# Mutations in a nanobody modelled against a Flavobacterium GLPGLI family protein

Target, a GLPGLI family protein from Flavobacterium (possibly a single domain): MKKLLILGLLFLAHYSFSQHIEFLRKNDSIEDPKYRQFIYLTEKTDLANARLIATVKATGELKNVVRLFDKIKSETQKYGANAFKFESFRKLDNATGELILSTFFCEDALFEANVIHIPKNKIFVYGSQDLTENKTQSYKVQGEKYEIGNGQFKVFDVKIGEEIKVSKGGFTGMALWIKRRENEYSTFLSFSGIGMTGIGIGPANVGVGVNITTGRITRIEPNLALALLKIYSEQQ

Starting binder, a 113-residue nanobody (VHH): DVQLQASGGGSVQAGGSLRLSCVASQNLSQFYVVGWYRQVPGSQRERVALILAWYTLYAGSVEGRFTISRDNAKNSIYLQMNNLKPEDSAVYYCRALNSDIYWGQGTQVTVSS

Predicted structure:
Amino acid sequence: MKKLLILGLLFLAHYSFSQHIEFLRKNDSIEDPKYRQFIYLTEKTDLANARLIATVKATGELKNVVRLFDKIKSETQKYGANAFKFESFRKLDNATGELILSTFFCEDALFEANVIHIPKNKIFVYGSQDLTENKTQSYKVQGEKYEIGNGQFKVFDVKIGEEIKVSKGGFTGMALWIKRRENEYSTFLSFSGIGMTGIGIGPANVGVGVNITTGRITRIEPNLALALLKIYSEQQ
Amino acid sequence: DVQLQASGGGSVQAGGSLRLSCVASQNLSQFYVVGWYRQVPGSQRERVALILAWYTLYAGSVEGRFTISRDNAKNSIYLQMNNLKPEDSAVYYCRALNSDIYWGQGTQVTVSS
Repeated sequence: MKKLLILGLLFLAHYSFSQHIEFLRKNDSIEDPKYRQFIYLTEKTDLANARLIATVKATGELKNVVRLFDKIKSETQKYGANAFKFESFRKLDNATGELILSTFFCEDALFEANVIHIPKNKIFVYGSQDLTENKTQSYKVQGEKYEIGNGQFKVFDVKIGEEIKVSKGGFTGMALWIKRRENEYSTFLSFSGIGMTGIGIGPANVGVGVNITTGRITRIEPNLALALLKIYSEQQ
Repeated sequence: DVQLQASGGGSVQAGGSLRLSCVASQNLSQFYVVGWYRQVPGSQRERVALILAWYTLYAGSVEGRFTISRDNAKNSIYLQMNNLKPEDSAVYYCRALNSDIYWGQGTQVTVSS
């Protein structure tokens, strides 16, 4: 127990480094930080009834661009943020970047108004979150071969009840049959474990670190996936 | 012309459980938001639980005790209410939203001390 805890702390220290947070705006009001939601707000959503918590800049490494998002999320949820709006993203150089989000506290009615603008009936495929490298990955959709680059996404349409096969890594890889379910709008797919963090110690370290298949397909948490549409570039 | 019919209310002792059902006359997949609201006489109708795309929202007073769910095969929305308290006594309404808002008729829940 104590040895595993110490080793876990050392790993976290090595992994949580180089991210710098700057509050560009911050309200003095403090909300109870019980919220577990961090909901993507579309550009079409009327924010007149949203309460701005903070506008926050994260600067840091692009080897995993998701860490900029996670850092802003964790820092602003302390002040009661339950929603966010994308402001900007830019590469500062080949290894570092800057993400700016505005974060809010929103009531349920605003979330109902927001959800009607969220993309529906689509499959989004994402390249690797490592924006420091210029690599591509091959995959298939309905038997047709495609490629996706780091920091790119591609969109495929899906009708309710239509089944779309996505596969990665050939016969020894993985295949996923996707159809629109009643409580899901769109599906967001990664071949690079986007949104997965760290390597666990012991049996719990199964996720991204232990894979003997020639291809893996995972689903991205939708609010993160929607933010990545603004950070990534659409292929083609 | 969507119709929602709520049922499953009744009387129960504090600490007990009830399961509410709401049957839609059309396929539930057309609704962006489904949920349950409740109303005590003299008060405004309040949200109890919503299913909203990929996540659920609960009123703070019911979180951990109530569970909203849906069954696509039965075209139904459910509210499992556990560890009921007298404060949970109300008329419960189901609600579904697409471009329009649809309400079910209420079902009474009474929790005695």

The site combined helical target residues (D108, F111, E112, I116, P222) with loop residues (Q37, I39, I118, K120, E182, Y185) and F188 on a strand. The nanobody, numbered sequentially rather than by an antibody scheme, reached it through all three CDRs and framework residue R47, which formed a salt bridge with target D108.

All structures and binding outcomes here were predicted by computer, not measured. Each mutant was built from and compared with the best design so far, called the reference.

## S29K and L57H

The S29K/L57H mutant was predicted to bind more weakly than the starting design. S29 in CDR1 had rested against target E182, and L57 in CDR2 against target Q37. The mutant could not be placed reliably on the target, so its contacts offered no explanation, and both mutations were dropped.

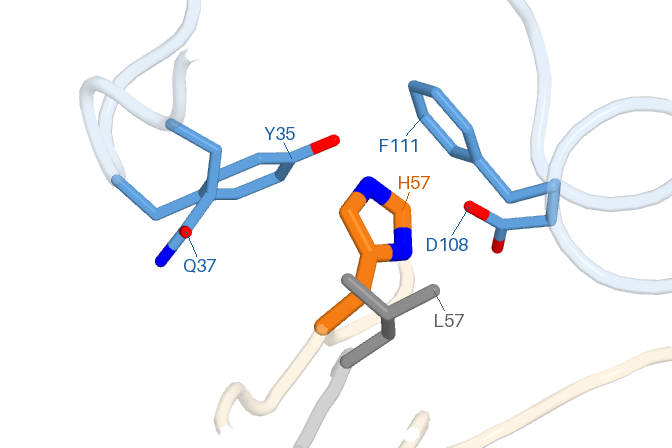
L57H near target Q37, D108 and F111, with the old side chain gray, the new one orange and target residues blue. In every panel, a dashed line is a polar contact in that particular model; the description keeps to bonds found in a majority of the models.

## Y32F and Y55R

Y32F with Y55R came out far behind in the prediction. In CDR1, Y32 had packed against target I116, K120 and Y185, with a backbone hydrogen bond to Y185, while Y55 in CDR2 had covered target I39. Losing a hydroxyl or bringing a charge to that isoleucine may have been costly, but no dependable pose emerged to distinguish them.

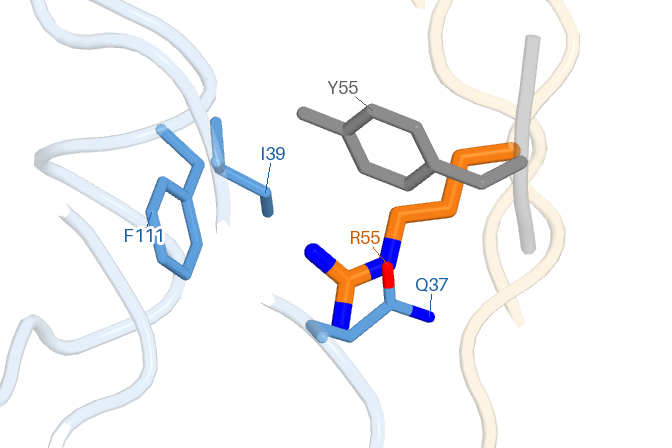
Y55R laid onto the earlier design's pose, beside target Q37, I39 and F111.

## W54M and L57H

Combining W54M and L57H gave much weaker predicted binding. W54 in CDR2 had lain among target I118, Y185, F188 and P222, a largely nonpolar surface suited to a broad ring. Flexible methionine might fill it poorly, although the pose was uncertain and L57, next to target Q37, had changed too.

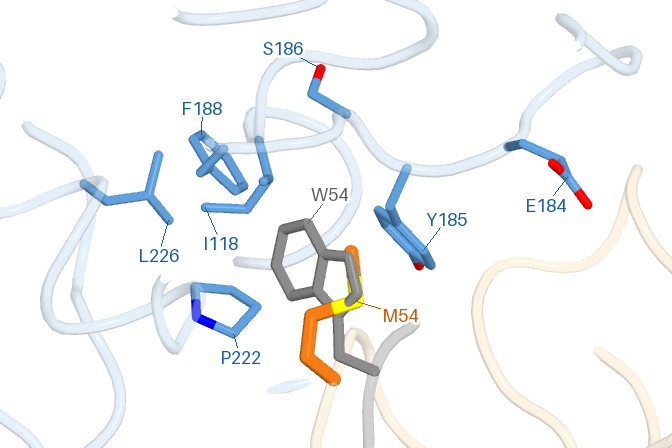
W54M among target I118, Y185, F188, P222 and L226.

## R95F

R95F alone fell far behind the reference in the prediction. R95 in CDR3 had formed a salt bridge with target E112, which phenylalanine cannot make. Although the mutant's placement was unresolved, the result suggested that this charge pair was an important anchor.

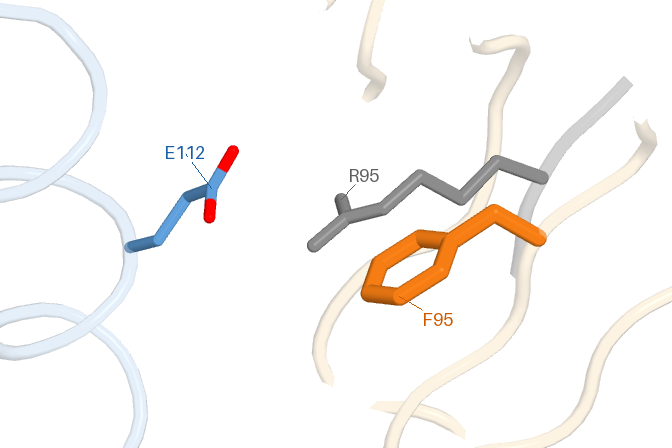
R95F beside target E112.

## I51G

I51G left predicted binding about unchanged. Neither isoleucine nor glycine at this CDR2 position touched the target consistently, and the neighboring L52 lost its contact with target F111 without evident cost. The starting design remained the reference.

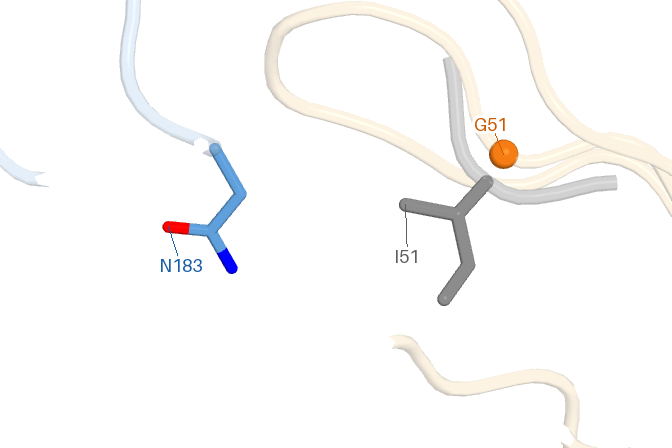
I51G, with target N183 shown.

## S29N and T56S

The S29N/T56S mutant was predicted to bind more tightly and became the reference. Where S29 had only leaned on target E182, N29 also hydrogen bonded to that residue's backbone and made a backbone hydrogen bond with target N183. An amide suits such exposed loop atoms. In CDR2, position 56 merely grazed target Q37 before and after. The gain could not be assigned to either mutation from this comparison.

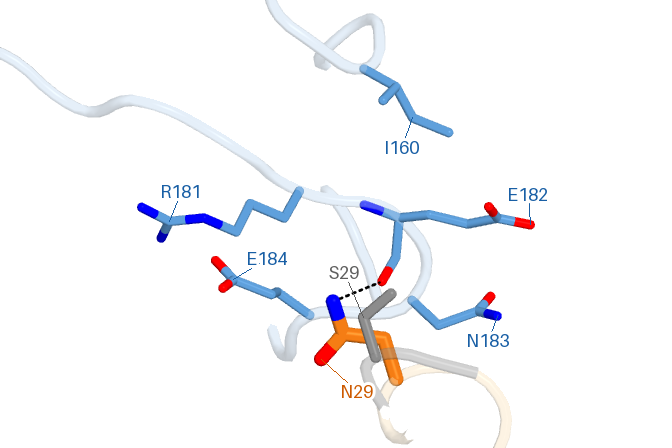
S29N beside target R181, E182, N183 and E184.

## L50E and A53Y

L50E with A53Y, both in CDR2, came out behind in the prediction. L50 had packed against target D108, whereas E50 lay against target E112, placing like charges together. Y53 extended alanine's contact with target Y185 to V115 and I118 and added a backbone hydrogen bond to Y185. Meanwhile, binder W54 lost touch with target L226, and binder L97 with E112. Repulsion, crowding or both may have outweighed the new contacts.

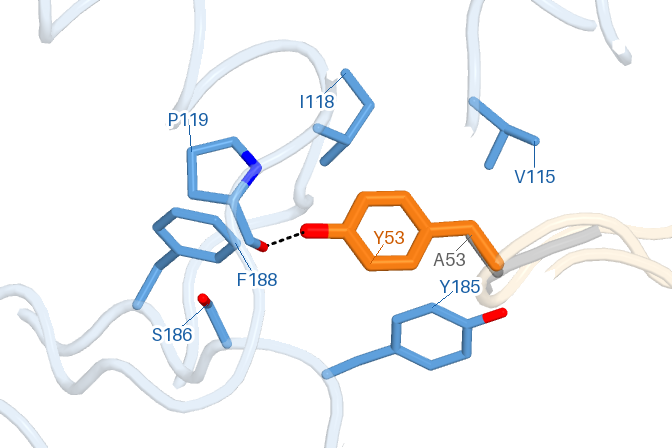
A53Y near target V115, I118, Y185 and F188.

## N29S

The reversion N29S came out level with the reference in the prediction. Serine gave up the hydrogen bonds to target E182 and N183 and simply lay against N183. Those bonds therefore seemed dispensable, hinting that the retained T56S had contributed to the earlier gain, though its faint contact did not show how. N29 was kept.

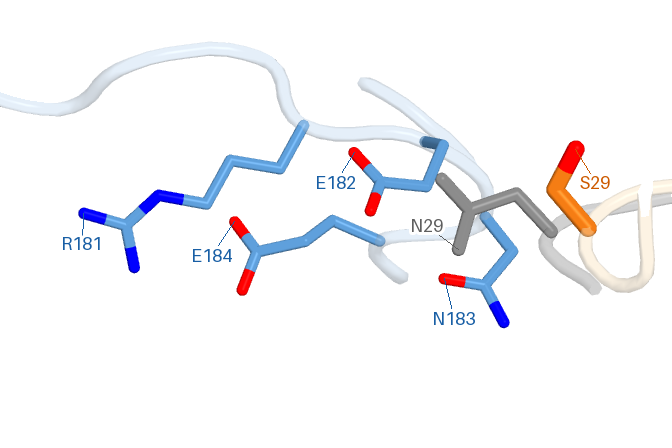
N29S next to target E182, N183 and E184.

## Y32G and A53L

Weaker binding was predicted for Y32G with A53L. Glycine surrendered the tyrosine's packing on target I116 and K120, leaving a backbone hydrogen bond to target Y185, while L53 reached target V115 as well as Y185. New hydrogen bonds joined binder Y37 to target E112, and binder Y55 to target E221 and N223. These apparently did not compensate for the missing ring, the bulkier residue at 53, or both.

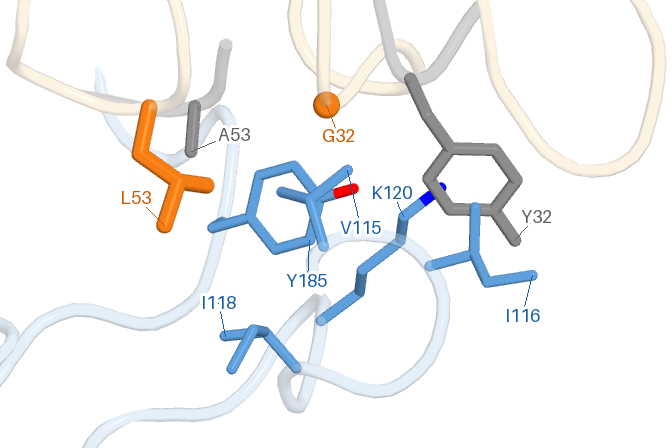
Y32G and A53L near target V115, I116, K120 and Y185.

## L97R

L97R came out ahead in the prediction and was carried forward. L97 in CDR3 had set a nonpolar side chain against target E112, and arginine turned that contact into a salt bridge alongside the one from binder R95. Better charge complementarity was the likely reason, although binder S56 also gained a backbone hydrogen bond to target Q37.

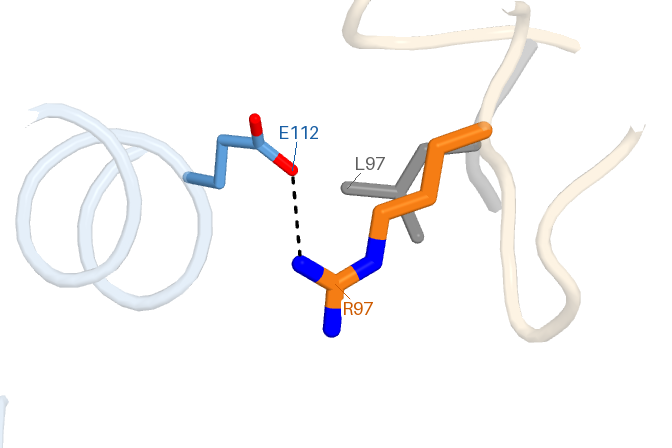
L97R beside target E112.

## Y32R

The Y32R mutant was predicted to bind more weakly. Arginine preserved the contact with target I116 but also pressed against the like-charged target K120, and binder S56 lost its hydrogen bond to target Q37. Repulsion may have contributed, as may the loss of a flat ring against the isoleucine.

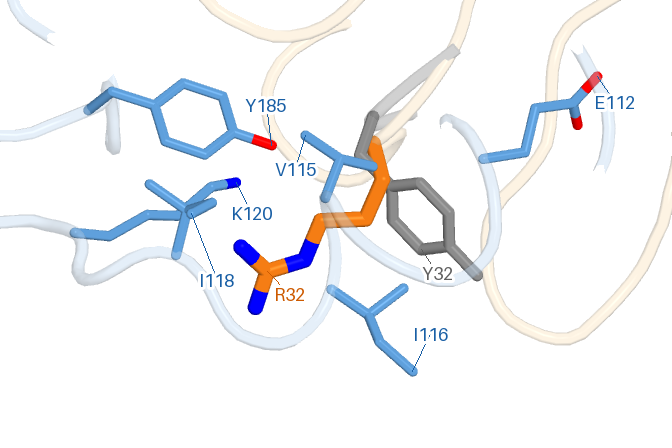
Y32R near target I116, K120 and Y185.

## Y32D and A53S

Y32D with A53S trailed the reference by a wide margin in the prediction. D32 still touched target I116 and formed a salt bridge with target K120, while S53 only brushed target V115 and Y185, loosening alanine's contact with the latter. Binder L50 left target D108 as L57 moved onto it. With both charges now tried at 32, the patch appeared to value nonpolar packing above charge pairing, though A53S confounded this comparison.

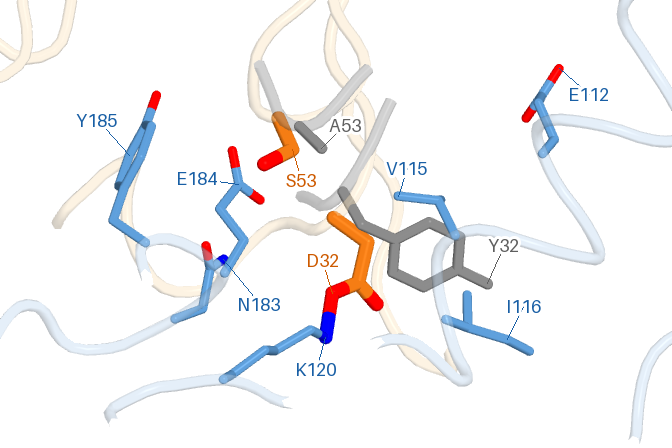
Y32D and A53S near target V115, I116, K120 and Y185.

## N27Q and A53M

The prediction placed N27Q with A53M behind the reference. Position 27 in CDR1 made no lasting target contact in either form. M53 reached beyond target Y185 to V115 and K120, and binder Y37 gained a hydrogen bond to target E112. A larger residue at 53 again accompanied a loss despite added contacts, although N27Q could have acted through the loop's shape.

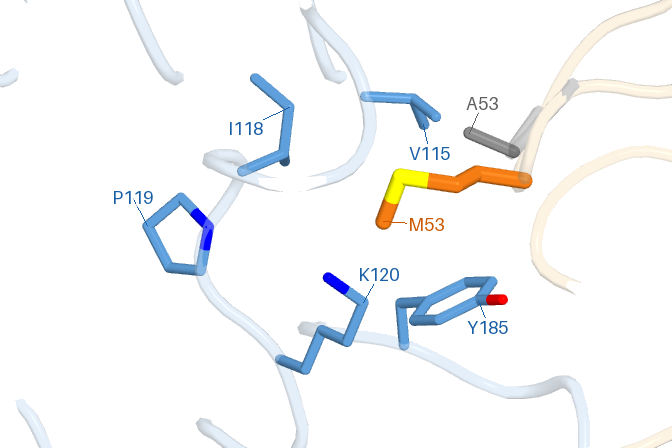
A53M near target V115, K120 and Y185.

## V34L and I101D

Tighter binding was predicted for V34L with I101D, and this mutant became the reference. Neither position 34 in CDR1 nor 101 in CDR3 contacted the target steadily, before or after, and binder L52 lost its contact with target E112. The contacts did not explain the gain. An indirect effect on the loops was possible, but could not be credited to either mutation alone.

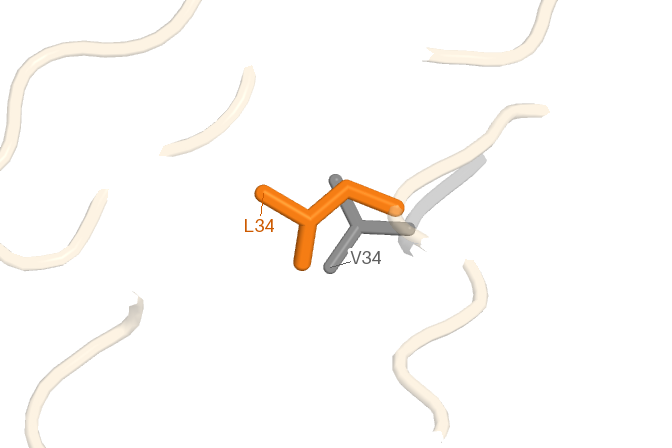
V34L, with no target residue close enough to be drawn.

## A53D

On its own, A53D was predicted to weaken binding. Aspartate kept the contact with target Y185, added V115 and formed a salt bridge with target K120. However, binder L52 lost target V115 and binder W54 lost target F188, even as binder Q30 gained a backbone hydrogen bond to target N183. Taken with the other substitutions at 53, this suggested that a small, nonpolar side chain best let CDR2 settle on the target.

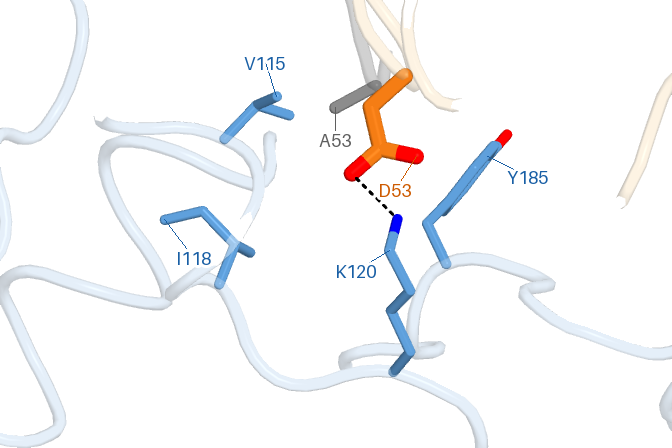
A53D near target V115, K120 and Y185.

## D100G

D100G made no appreciable difference to predicted binding and was not retained. This CDR3 position had no stable target contact as aspartate or glycine, consistent with its tolerance. Elsewhere, binder L57 picked up a contact with target Q37, without evident benefit.

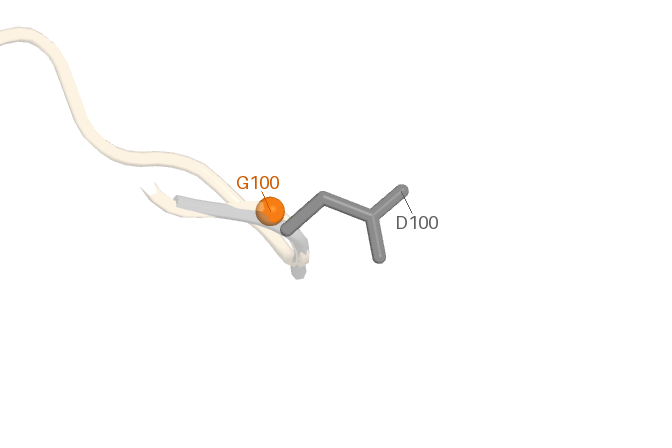
D100G, with no target residue within drawing range.

## L57R

The L57R mutant drew level in the prediction, leaving the reference in place. Arginine kept leucine's packing on target F111 and added a hydrogen bond to target Q37 and a salt bridge with target D108, while binder L52 traded target V115 for E112. The new polar bonds may only have repaid the cost of shedding water, with D108 already paired to binder R47.

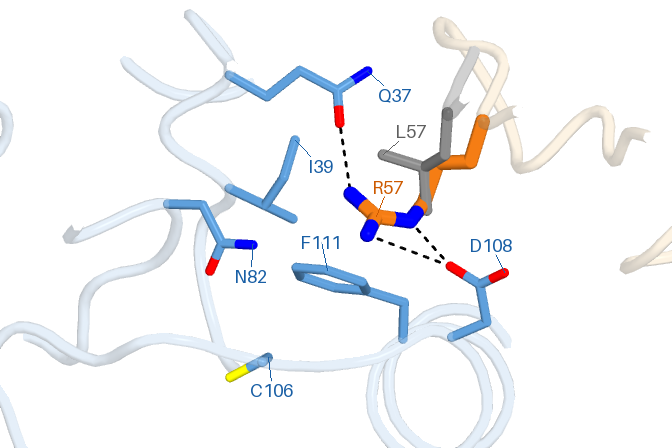
L57R near target Q37, D108 and F111.

## The resulting design and the target's preferences

The best design overall carried S29N, V34L, T56S, L97R and I101D: DVQLQASGGGSVQAGGSLRLSCVASQNLNQFYVLGWYRQVPGSQRERVALILAWYSLYAGSVEGRFTISRDNAKNSIYLQMNNLKPEDSAVYYCRARNSDDYWGQGTQVTVSS

It came out far ahead of the starting design in the prediction, and its modelled interface was moderately confident.

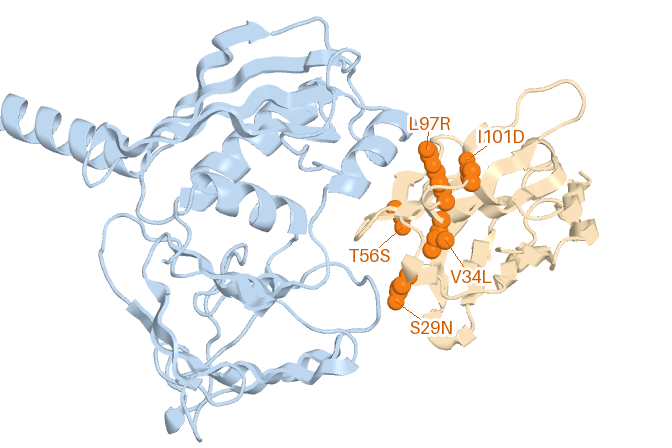
The whole final complex, with the target pale blue, the binder pale orange and side chains that differ from the start as orange spheres.

The predictions favored positive charge facing the target's acidic helix. Binder R95 and R97 both paired with target E112, and each was supported by a single mutation. Binder R47 paired with target D108 but was never varied, and another arginine there, at 57, brought no predicted gain.

Beside these charges, the favored surface was aromatic and nonpolar. Binder W54 lay against target I118, Y185, F188, P222 and L226, Y55 against Q37 and I39, and Y32 against I116, while L52 and L57 covered F111. W54 and Y55 were changed only in double mutants, so their individual importance remained an inference. Position 53 fared best as alanine against target Y185. At the edge, the predictions accepted asparagine or serine at 29 and hinted at serine for 56, while L34 and D101 were favored as a pair for reasons the contacts left open.

The predictions argued against removing R95, replacing Y32, enlarging A53 or making it polar, and, less clearly, placing an acid near target E112. They also gave no support to pursuing target K120 with a salt bridge, since both mutants that formed one were predicted to bind more weakly.